Client: The target is a HEAT repeat protein from Nocardia: MRIDDAAWQVILGAASVPGQPPTTPNEILRHFGVEDGKRLGLDLMESAAARRDPDDLEAAMIVASLFGIDADHVEIYLRLATENWHRAQESITFQLGLFGDPRAVDVLLRLCEWVPDHLAWDDNRALASKAVHALARIPGDDAERALLSVLSSEDPTVRAMARRQHDKRTRR

The starting minibinder is: MKSIDEIIKGYKKKIIEKYEKKFGVDVSNDDSYYSITNEYDNAVRLKAKQLVKDGEYDKAEEFLDEVIEEILQ

In silico complex, binder last:
């Protein structure tokens, strides 16, 4: 399922950006001729990933965010999170934190340290910050052990992030 | 002529600088900054990329400045 120019305009209109007329969720469903927006978002992401199309992936994630996601979306996010061909690592990481699913712990731990090529400029380490926050939101001992291991990161910015979130987690 | 990656890098540096100055924080240790800006990240890149592909570089920069103003309001 490709995203044509008309679909791009509809999808961008649903995003919170200045200068766009508001697009309703129903306009998106009508454009694609479907009734299930959650399934639409998943299908668009799977299609973009199969074609390794980074722009279609980002648009698909706007649709998925708009209609909501479920366990099937978590699975595709876990596959894509550490791949370098796209530019959606920050958005995926943020979404994994919202889900709070323990299946994400190992992937999030890697995202605390990994710098994708397109983010090499970022001295503030936005991706690592999102990954540390996501780990801190996931319940259970695996997430806590992962967060503790980030305290040994070679990056002092990442160590400070982990310290802050671990301290908040233990204060309860 | 700037690439889309250079344009987006400039936008992200500008909003971080303005946010940190306005709120007196370091975004690498702020609980709110990346949550507030996350919903803009994909849409901003895609819209700016569309404008750049159309040769509308001044409009892309103006759009990004408008997003910064909206986030910081």
């Amino acid at each position: 399922m490709r995203i044509d120019d008309a679909a791009w305009q509809v999808i961008l209109g649903a995003a919170s950006v200045p200068g766009q007329p508001p697009t309703t969720p129903n306009e998106i469903l009508r454009h694609f001729g479907v009734e299930d927006g959650k399934r639409l978002g998943l299908d668009l992401m799977e299609s973009a990933a199969a074609r390794r199309d980074p722009d279609d992936l980002e648009a698909a994630m706007i649709v998925a965010s708009l209609f909501g996601i479920d366990a099937d979306h978590v699975e595709i996010y876990l596959r894509l999170a550490t791949e370098n061909w796209h530019r959606a690592q920050e958005s995926i990481t943020f979404q994994l934190g919202l889900f709070g699913d323990p299946r994400a712990v190992d992937v999030l731990l890697r995202l605390c340290e990994w710098v994708p090529d397109h983010l090499a400029w970022d001295d503030n380490r936005a991706l690592a910050s999102k990954a540390v926050h996501a780990l801190a939101r996931i319940p259970g001992d695996d997430a806590e052990r992962a967060l503790l291991s980030v305290l040994s990161s070679e990056d002092p910015t990442v160590r400070a992030m982990a310290r802050r979130q671990h301290d908040k987690r233990t204060r309860r | 002529m700037k690439s889309i990656d250079e344009i987006i890098k400039g936008y992200k540096k500008k909003i971080i600088e303005k946010y940190e100055k306005k709120f007196g924080v370091d975004v690498s240790n702020d609980d709110s900054y990346y949550s507030i800006t996350n919903e803009y990240d994909n849409a901003v890149r895609l819209k700016a990329k569309q404008l750049v592909k159309d040769g509308e570089y001044d409009k892309a920069e103006e759009f990004l400045d408008e997003v910064i103003e909206e986030i910081l309001q």

Consultant: All structures and outcomes here are computed predictions, and none has been tested experimentally.

Client: Would the Lys12Val/Gln50Ser variant bind the target more weakly than the starting binder, or more strongly?

Consultant: More weakly, the prediction suggests. In binder helix 1, valine still rests against target Trp121 but cannot replace lysine's salt bridge to Glu90. Position 50, in helix 2, only grazes the target either way. The lost charge pair is a plausible cause, though two residues change and the pose shifts. The starting binder remains our template.

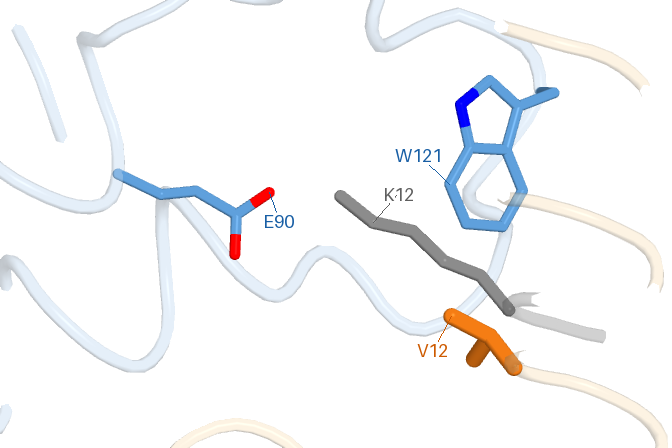
Lys12Val near target Glu90 and Trp121, with the old side chain gray, the new one orange and target residues blue. Each close-up shows one of several predicted models, with close polar atoms joined by dashes; the text counts only contacts that most of the models share.

Client: Will Asn42Arg/Glu70Pro let the binder engage the target more strongly?

Consultant: No, predicted binding is far weaker. In helix 2, Arg42 trades a hydrogen bond to target Ser91 for one to Ser65, while binder Asp41 loses its salt bridge to target Lys130. Pro70 gives up a faint contact with target Pro18. Arginine may crowd its neighbours, or proline may distort helix 3.

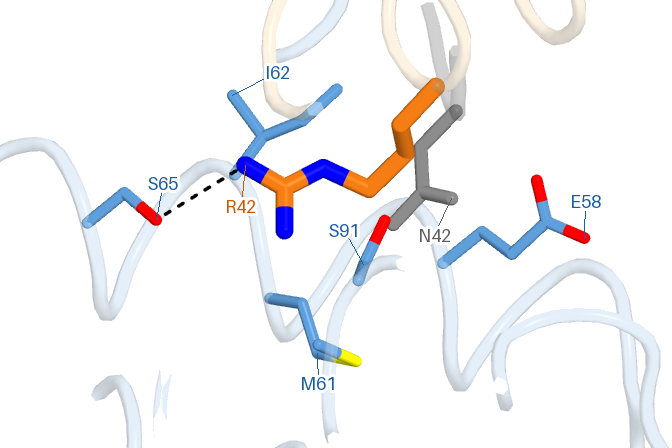
Asn42Arg among target Glu58, Met61, Ile62, Ser65 and Ser91.

Client: State how the Asp5Ile substitution alters the interaction with the target.

Consultant: The modelled interaction is diminished. Asp5, in binder helix 1, forms a salt bridge with target Arg87, whereas isoleucine merely brushes target Trp121. This site appears to favor a negative charge.

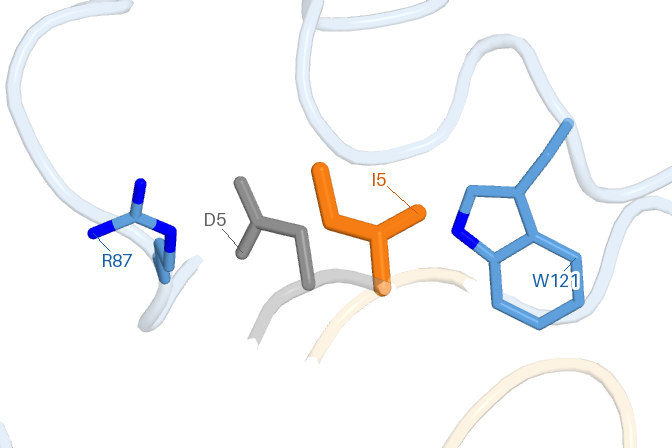
Asp5Ile beside target Arg87 and Trp121.

Client: What's the verdict on Asp31Met?

Consultant: Unfavorable, with weaker predicted binding. From the binder's loop, Asp31 hydrogen-bonds to target His133 and Gln165 and forms salt bridges with Arg164 and Lys168. Methionine instead lies against target Phe94 and His133, apparently a poor exchange for that polar network.

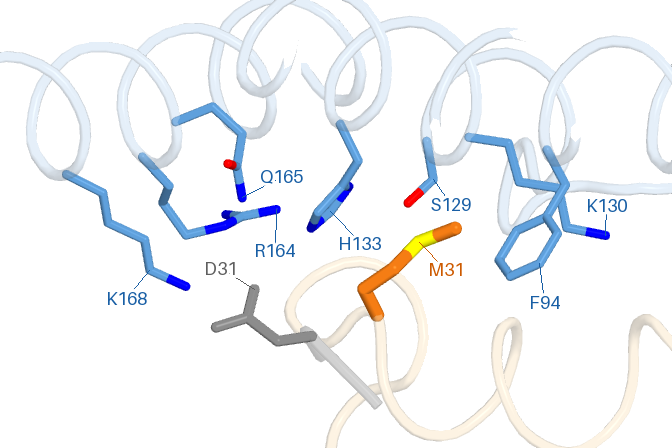
Asp31Met with target Phe94, His133, Arg164, Gln165 and Lys168.

Client: Weaker or stronger: the binder with Ser28Gln?

Consultant: Stronger, as computed. This loop serine only skims the target. Glutamine hydrogen-bonds to target Asn124 and the Asp123 backbone and touches Thr157, while its own backbone bonds to target Arg164. The longer polar side chain seems to span a gap that serine cannot. This design becomes the template.

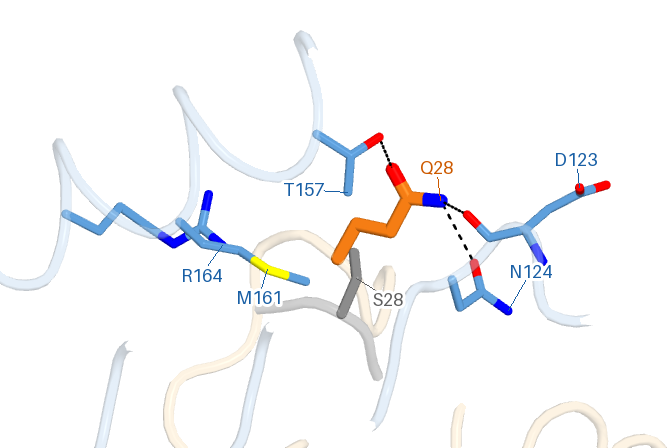
Ser28Gln with target Asp123, Asn124, Thr157 and Arg164.

Client: Would Tyr34Leu/Gln50Glu bind more weakly than the template, or more strongly?

Consultant: Far more weakly, by prediction. Loop residue Tyr34 lies across target Phe94, Ser129, Lys130 and His133; leucine reaches only the last two. Glu50 gains a hydrogen bond to target Gln9, and binder Gln28 rearranges its bonds. Reduced coverage by the shorter, branched leucine may be responsible, but this pair cannot establish that.

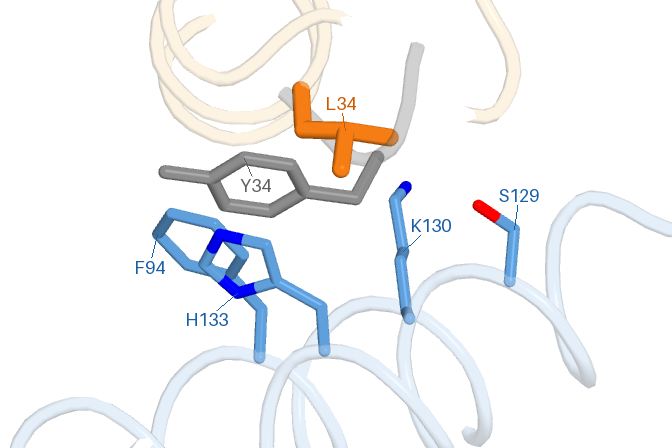
Tyr34Leu with target Phe94, Ser129, Lys130 and His133.

Client: Will Asn38Gln/Lys47Asp give the binder a firmer hold?

Consultant: No, a much weaker one is expected. Both sit in helix 2. Gln38 keeps contact with target Phe94 and adds hydrogen bonds to Ser91 and Lys130, while position 47 remains peripheral. However, binder Tyr34 loses its packing against target Phe94 and His133, which may outweigh the new bonds.

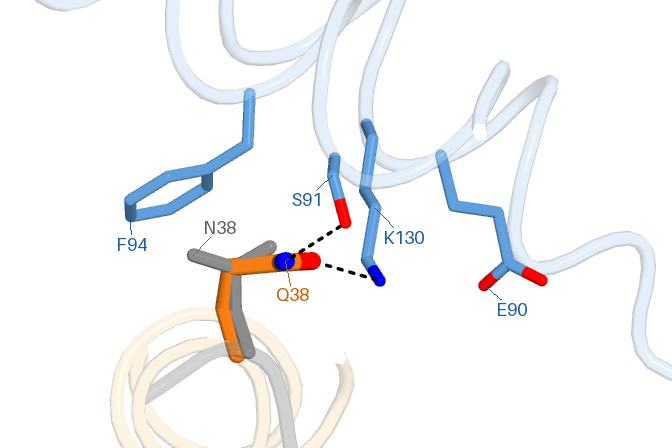
Asn38Gln near target Glu90, Ser91, Phe94 and Lys130.

Client: How does Asp31Glu alter the interaction?

Consultant: It is predicted to diminish. Glutamate keeps the salt bridge to target Lys168 and adds a hydrogen bond to His133, but binder Gln28 and Tyr34 each give up contact elsewhere. With the charge conserved, the extra length probably unsettles the loop.

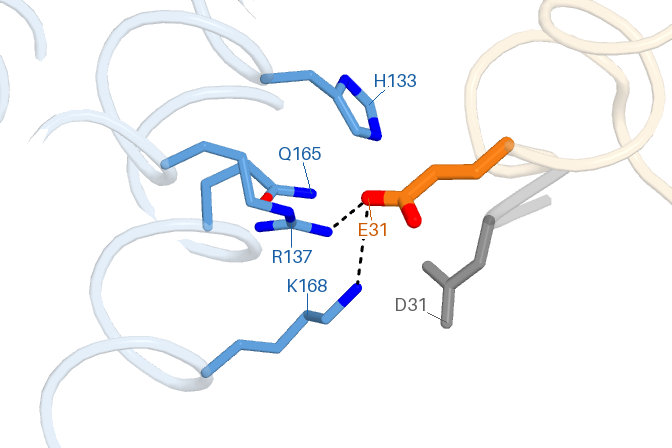
Asp31Glu near target His133 and Lys168, with the old binder laid onto the new pose.

Client: What's the verdict on Ile7Val/Asn42Ser?

Consultant: Favorable: predicted binding improves. Ser42 stays against target Ile62 and hydrogen-bonds to Glu58, where asparagine bonds to Ser91. A small hydroxyl side chain may fit this spot better. Position 7, in helix 1, has no lasting target contact with either residue, though it could contribute indirectly. Both substitutions enter the template.

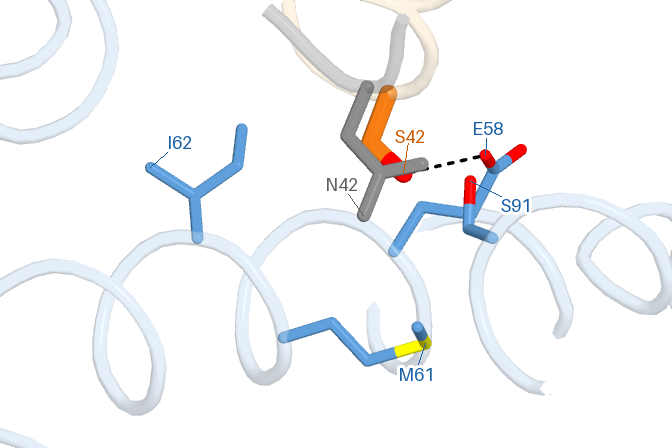
Asn42Ser among target Glu58, Met61, Ile62 and Ser91.

Client: Weaker or stronger: the binder with Tyr34Met/Gln50Glu?

Consultant: Neither, as modelled, so the template stays. Methionine covers the same target residues as tyrosine, though backbone hydrogen bonds to Ser129 and Lys130 disappear. Position 50 bonds to target Gln9 either way. This points toward leucine as the trouble in Tyr34Leu/Gln50Glu, although the templates differ.

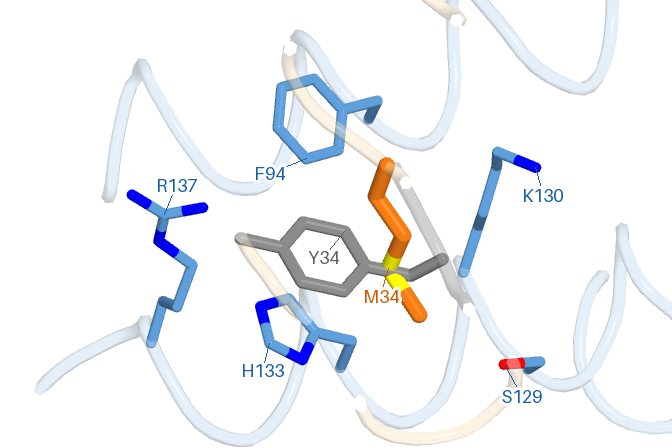
Tyr34Met with target Phe94, Ser129, Lys130 and His133.

Client: Would Asn29Asp/Tyr34Met bind more weakly than the template, or more strongly?

Consultant: Probably neither; the predictions are roughly equal. In the loop, Asp29 turns a hydrogen bond with target Arg164 into a salt bridge. Met34 retains target Phe94, Lys130 and His133 but loses Ser129. The effects may be small or may cancel, and neither substitution is kept.

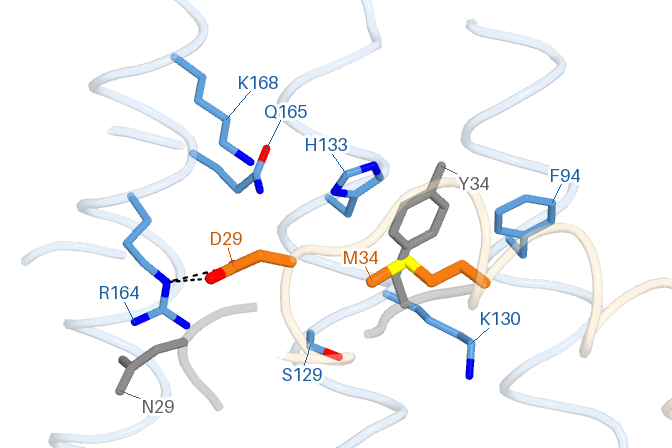
Asn29Asp/Tyr34Met with target Phe94, Lys130, His133 and Arg164.

Client: Will Glu39Lys/Glu70Ile let the binder engage more strongly?

Consultant: No, less strongly in the prediction. Ile70 settles against target Pro18, which glutamate hardly reaches, while position 39, in helix 2, has no consistent partner before or after. Elsewhere, binder Gln28 loses its bond to target Thr157, and binder Tyr33 leaves target Asn124 and Ala126.

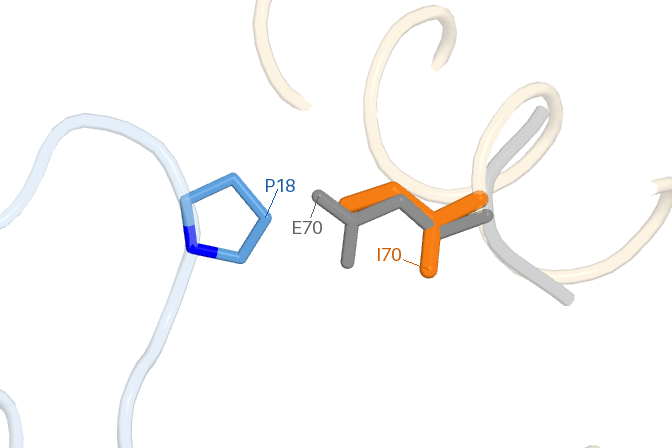
Glu70Ile beside target Pro18.

Client: State how Glu39Lys alone alters the interaction.

Consultant: The computed interaction is diminished, so this substitution could account for the preceding result. Neither side chain holds on to the target, and direct contacts don't explain the loss. The charge reversal may act indirectly, as binder Gln28 again loses its bond to target Thr157.

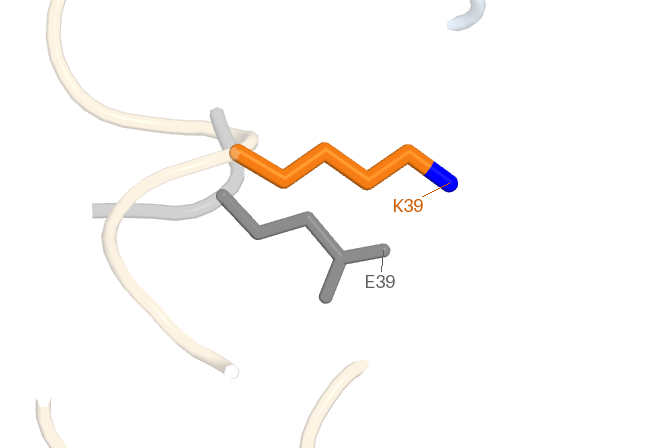
Glu39Lys, with no target residue close enough to draw.

Client: What's the verdict on Ile16Tyr/Tyr40Lys?

Consultant: Favorable, with stronger binding expected. In helix 1, Ile16 scarcely meets target Asn124, whereas tyrosine nestles against Trp121, Asp122 and Asn124 and hydrogen-bonds to Asp122. A ring tipped with a hydroxyl plausibly suits this mixed aromatic and polar loop. In helix 2, Lys40 replaces a glancing contact with a hydrogen bond to the backbone of target Ser16. Either could drive the gain, and both join the template.

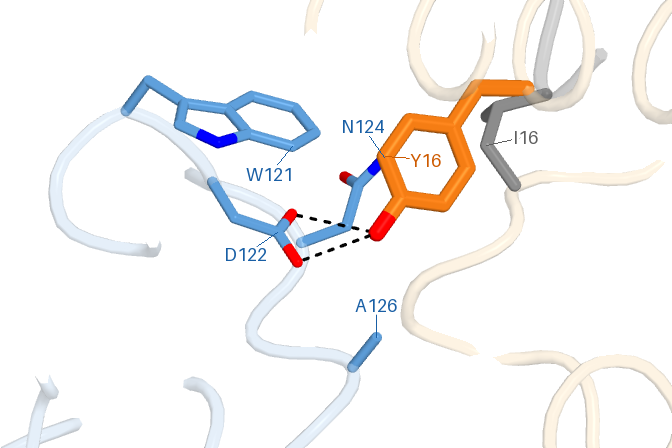
Ile16Tyr with target Trp121, Asp122 and Asn124.

Client: Weaker or stronger: the binder with Ser35Ala?

Consultant: Neither, by prediction. This loop serine leans on target Phe94, and alanine only grazes it, suggesting that the contact and the hydroxyl matter little. The template keeps serine.

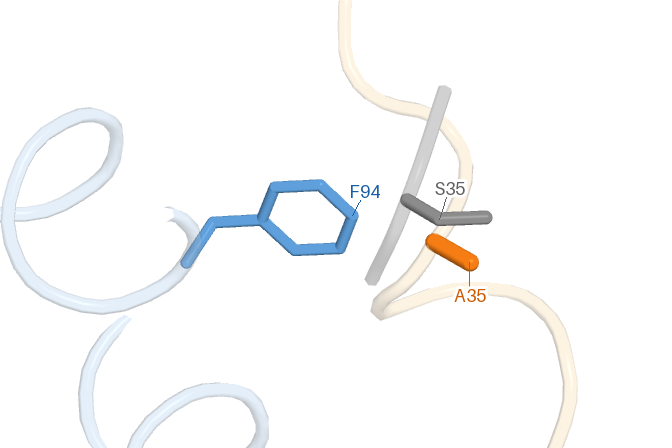
Ser35Ala beside target Phe94.

Client: Would Asp31Glu on the current template bind more weakly, or more strongly?

Consultant: More weakly, the prediction again suggests. Here Asp31 pairs with target Arg164 and Lys168 and hydrogen-bonds to Gln165. Glutamate exchanges these for a salt bridge to target Arg137, and binder Gln28 shifts its bonds. Reach seems to matter as well as charge.

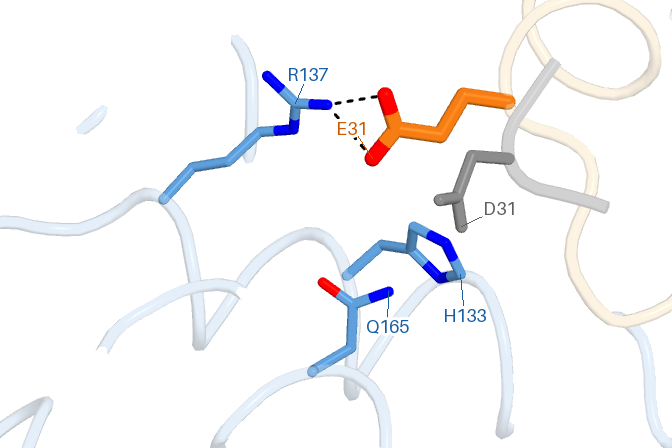
Asp31Glu near target His133, Arg137 and Gln165, with the old binder laid onto the new pose.

Client: Will Asn29Asp/Tyr34Met let this template engage more strongly?

Consultant: No, about as strongly, as modelled, so it is not carried forward. Asp29 replaces a hydrogen bond to target Arg164 with salt bridges to Arg164 and Lys168 and a bond to Gln165. Met34 keeps target Phe94 and His133 but lacks tyrosine's bond to Arg137. Binder Gln28 also loses its bonds to target Asp123 and Asn124, perhaps offsetting the gains.

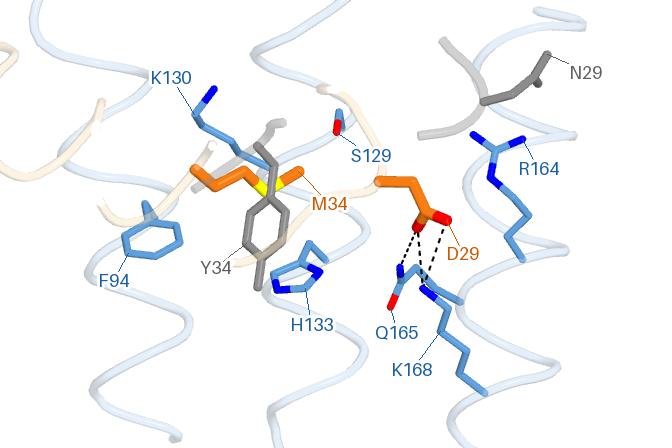
Asn29Asp/Tyr34Met with target Phe94, His133, Arg164, Gln165 and Lys168.

Client: Which design comes out best?

Consultant: The one carrying Ile7Val/Ile16Tyr/Ser28Gln/Tyr40Lys/Asn42Ser. Its interface is confidently modelled, and it is predicted to bind far better than the start.

Its sequence is: MKSIDEVIKGYKKKIYEKYEKKFGVDVQNDDSYYSITNEKDSAVRLKAKQLVKDGEYDKAEEFLDEVIEEILQ

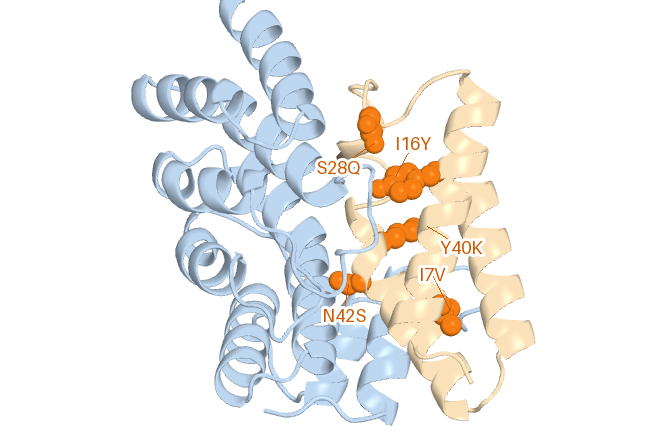
The final complex, with the target pale blue, the binder pale orange and side chains that differ from the start as orange spheres.

Client: So what does this target want from a binder?

Consultant: In the binder's loop, the predictions favor glutamine at 28 to reach target Asp123 and Asn124, the only gain traced to a single substitution. They favor aspartate at 31, facing target Arg164 and Lys168, and tyrosine or methionine at 34, across target Phe94 and His133.

In helix 1, they favor complementary charges: Asp5 opposite target Arg87, and probably Lys12 opposite target Glu90. Paired substitutions support an aromatic Tyr16 beside target Trp121, Lys40 toward target Ser16, and a small polar residue at 42 beside target Glu58. Binder Leu46 against target Trp8, and binder Phe63 and Val67 against target Pro18, supply hydrophobic packing, though no design varies them.

The predictions disfavor longer side chains at 31, isoleucine at 5 and lysine at 39. The largest predicted losses come with Tyr34Leu/Gln50Glu, Asn42Arg/Glu70Pro and Asn38Gln/Lys47Asp. Each makes a new hydrogen bond while disturbing existing contacts, so weigh any added contact against what its neighbours lose.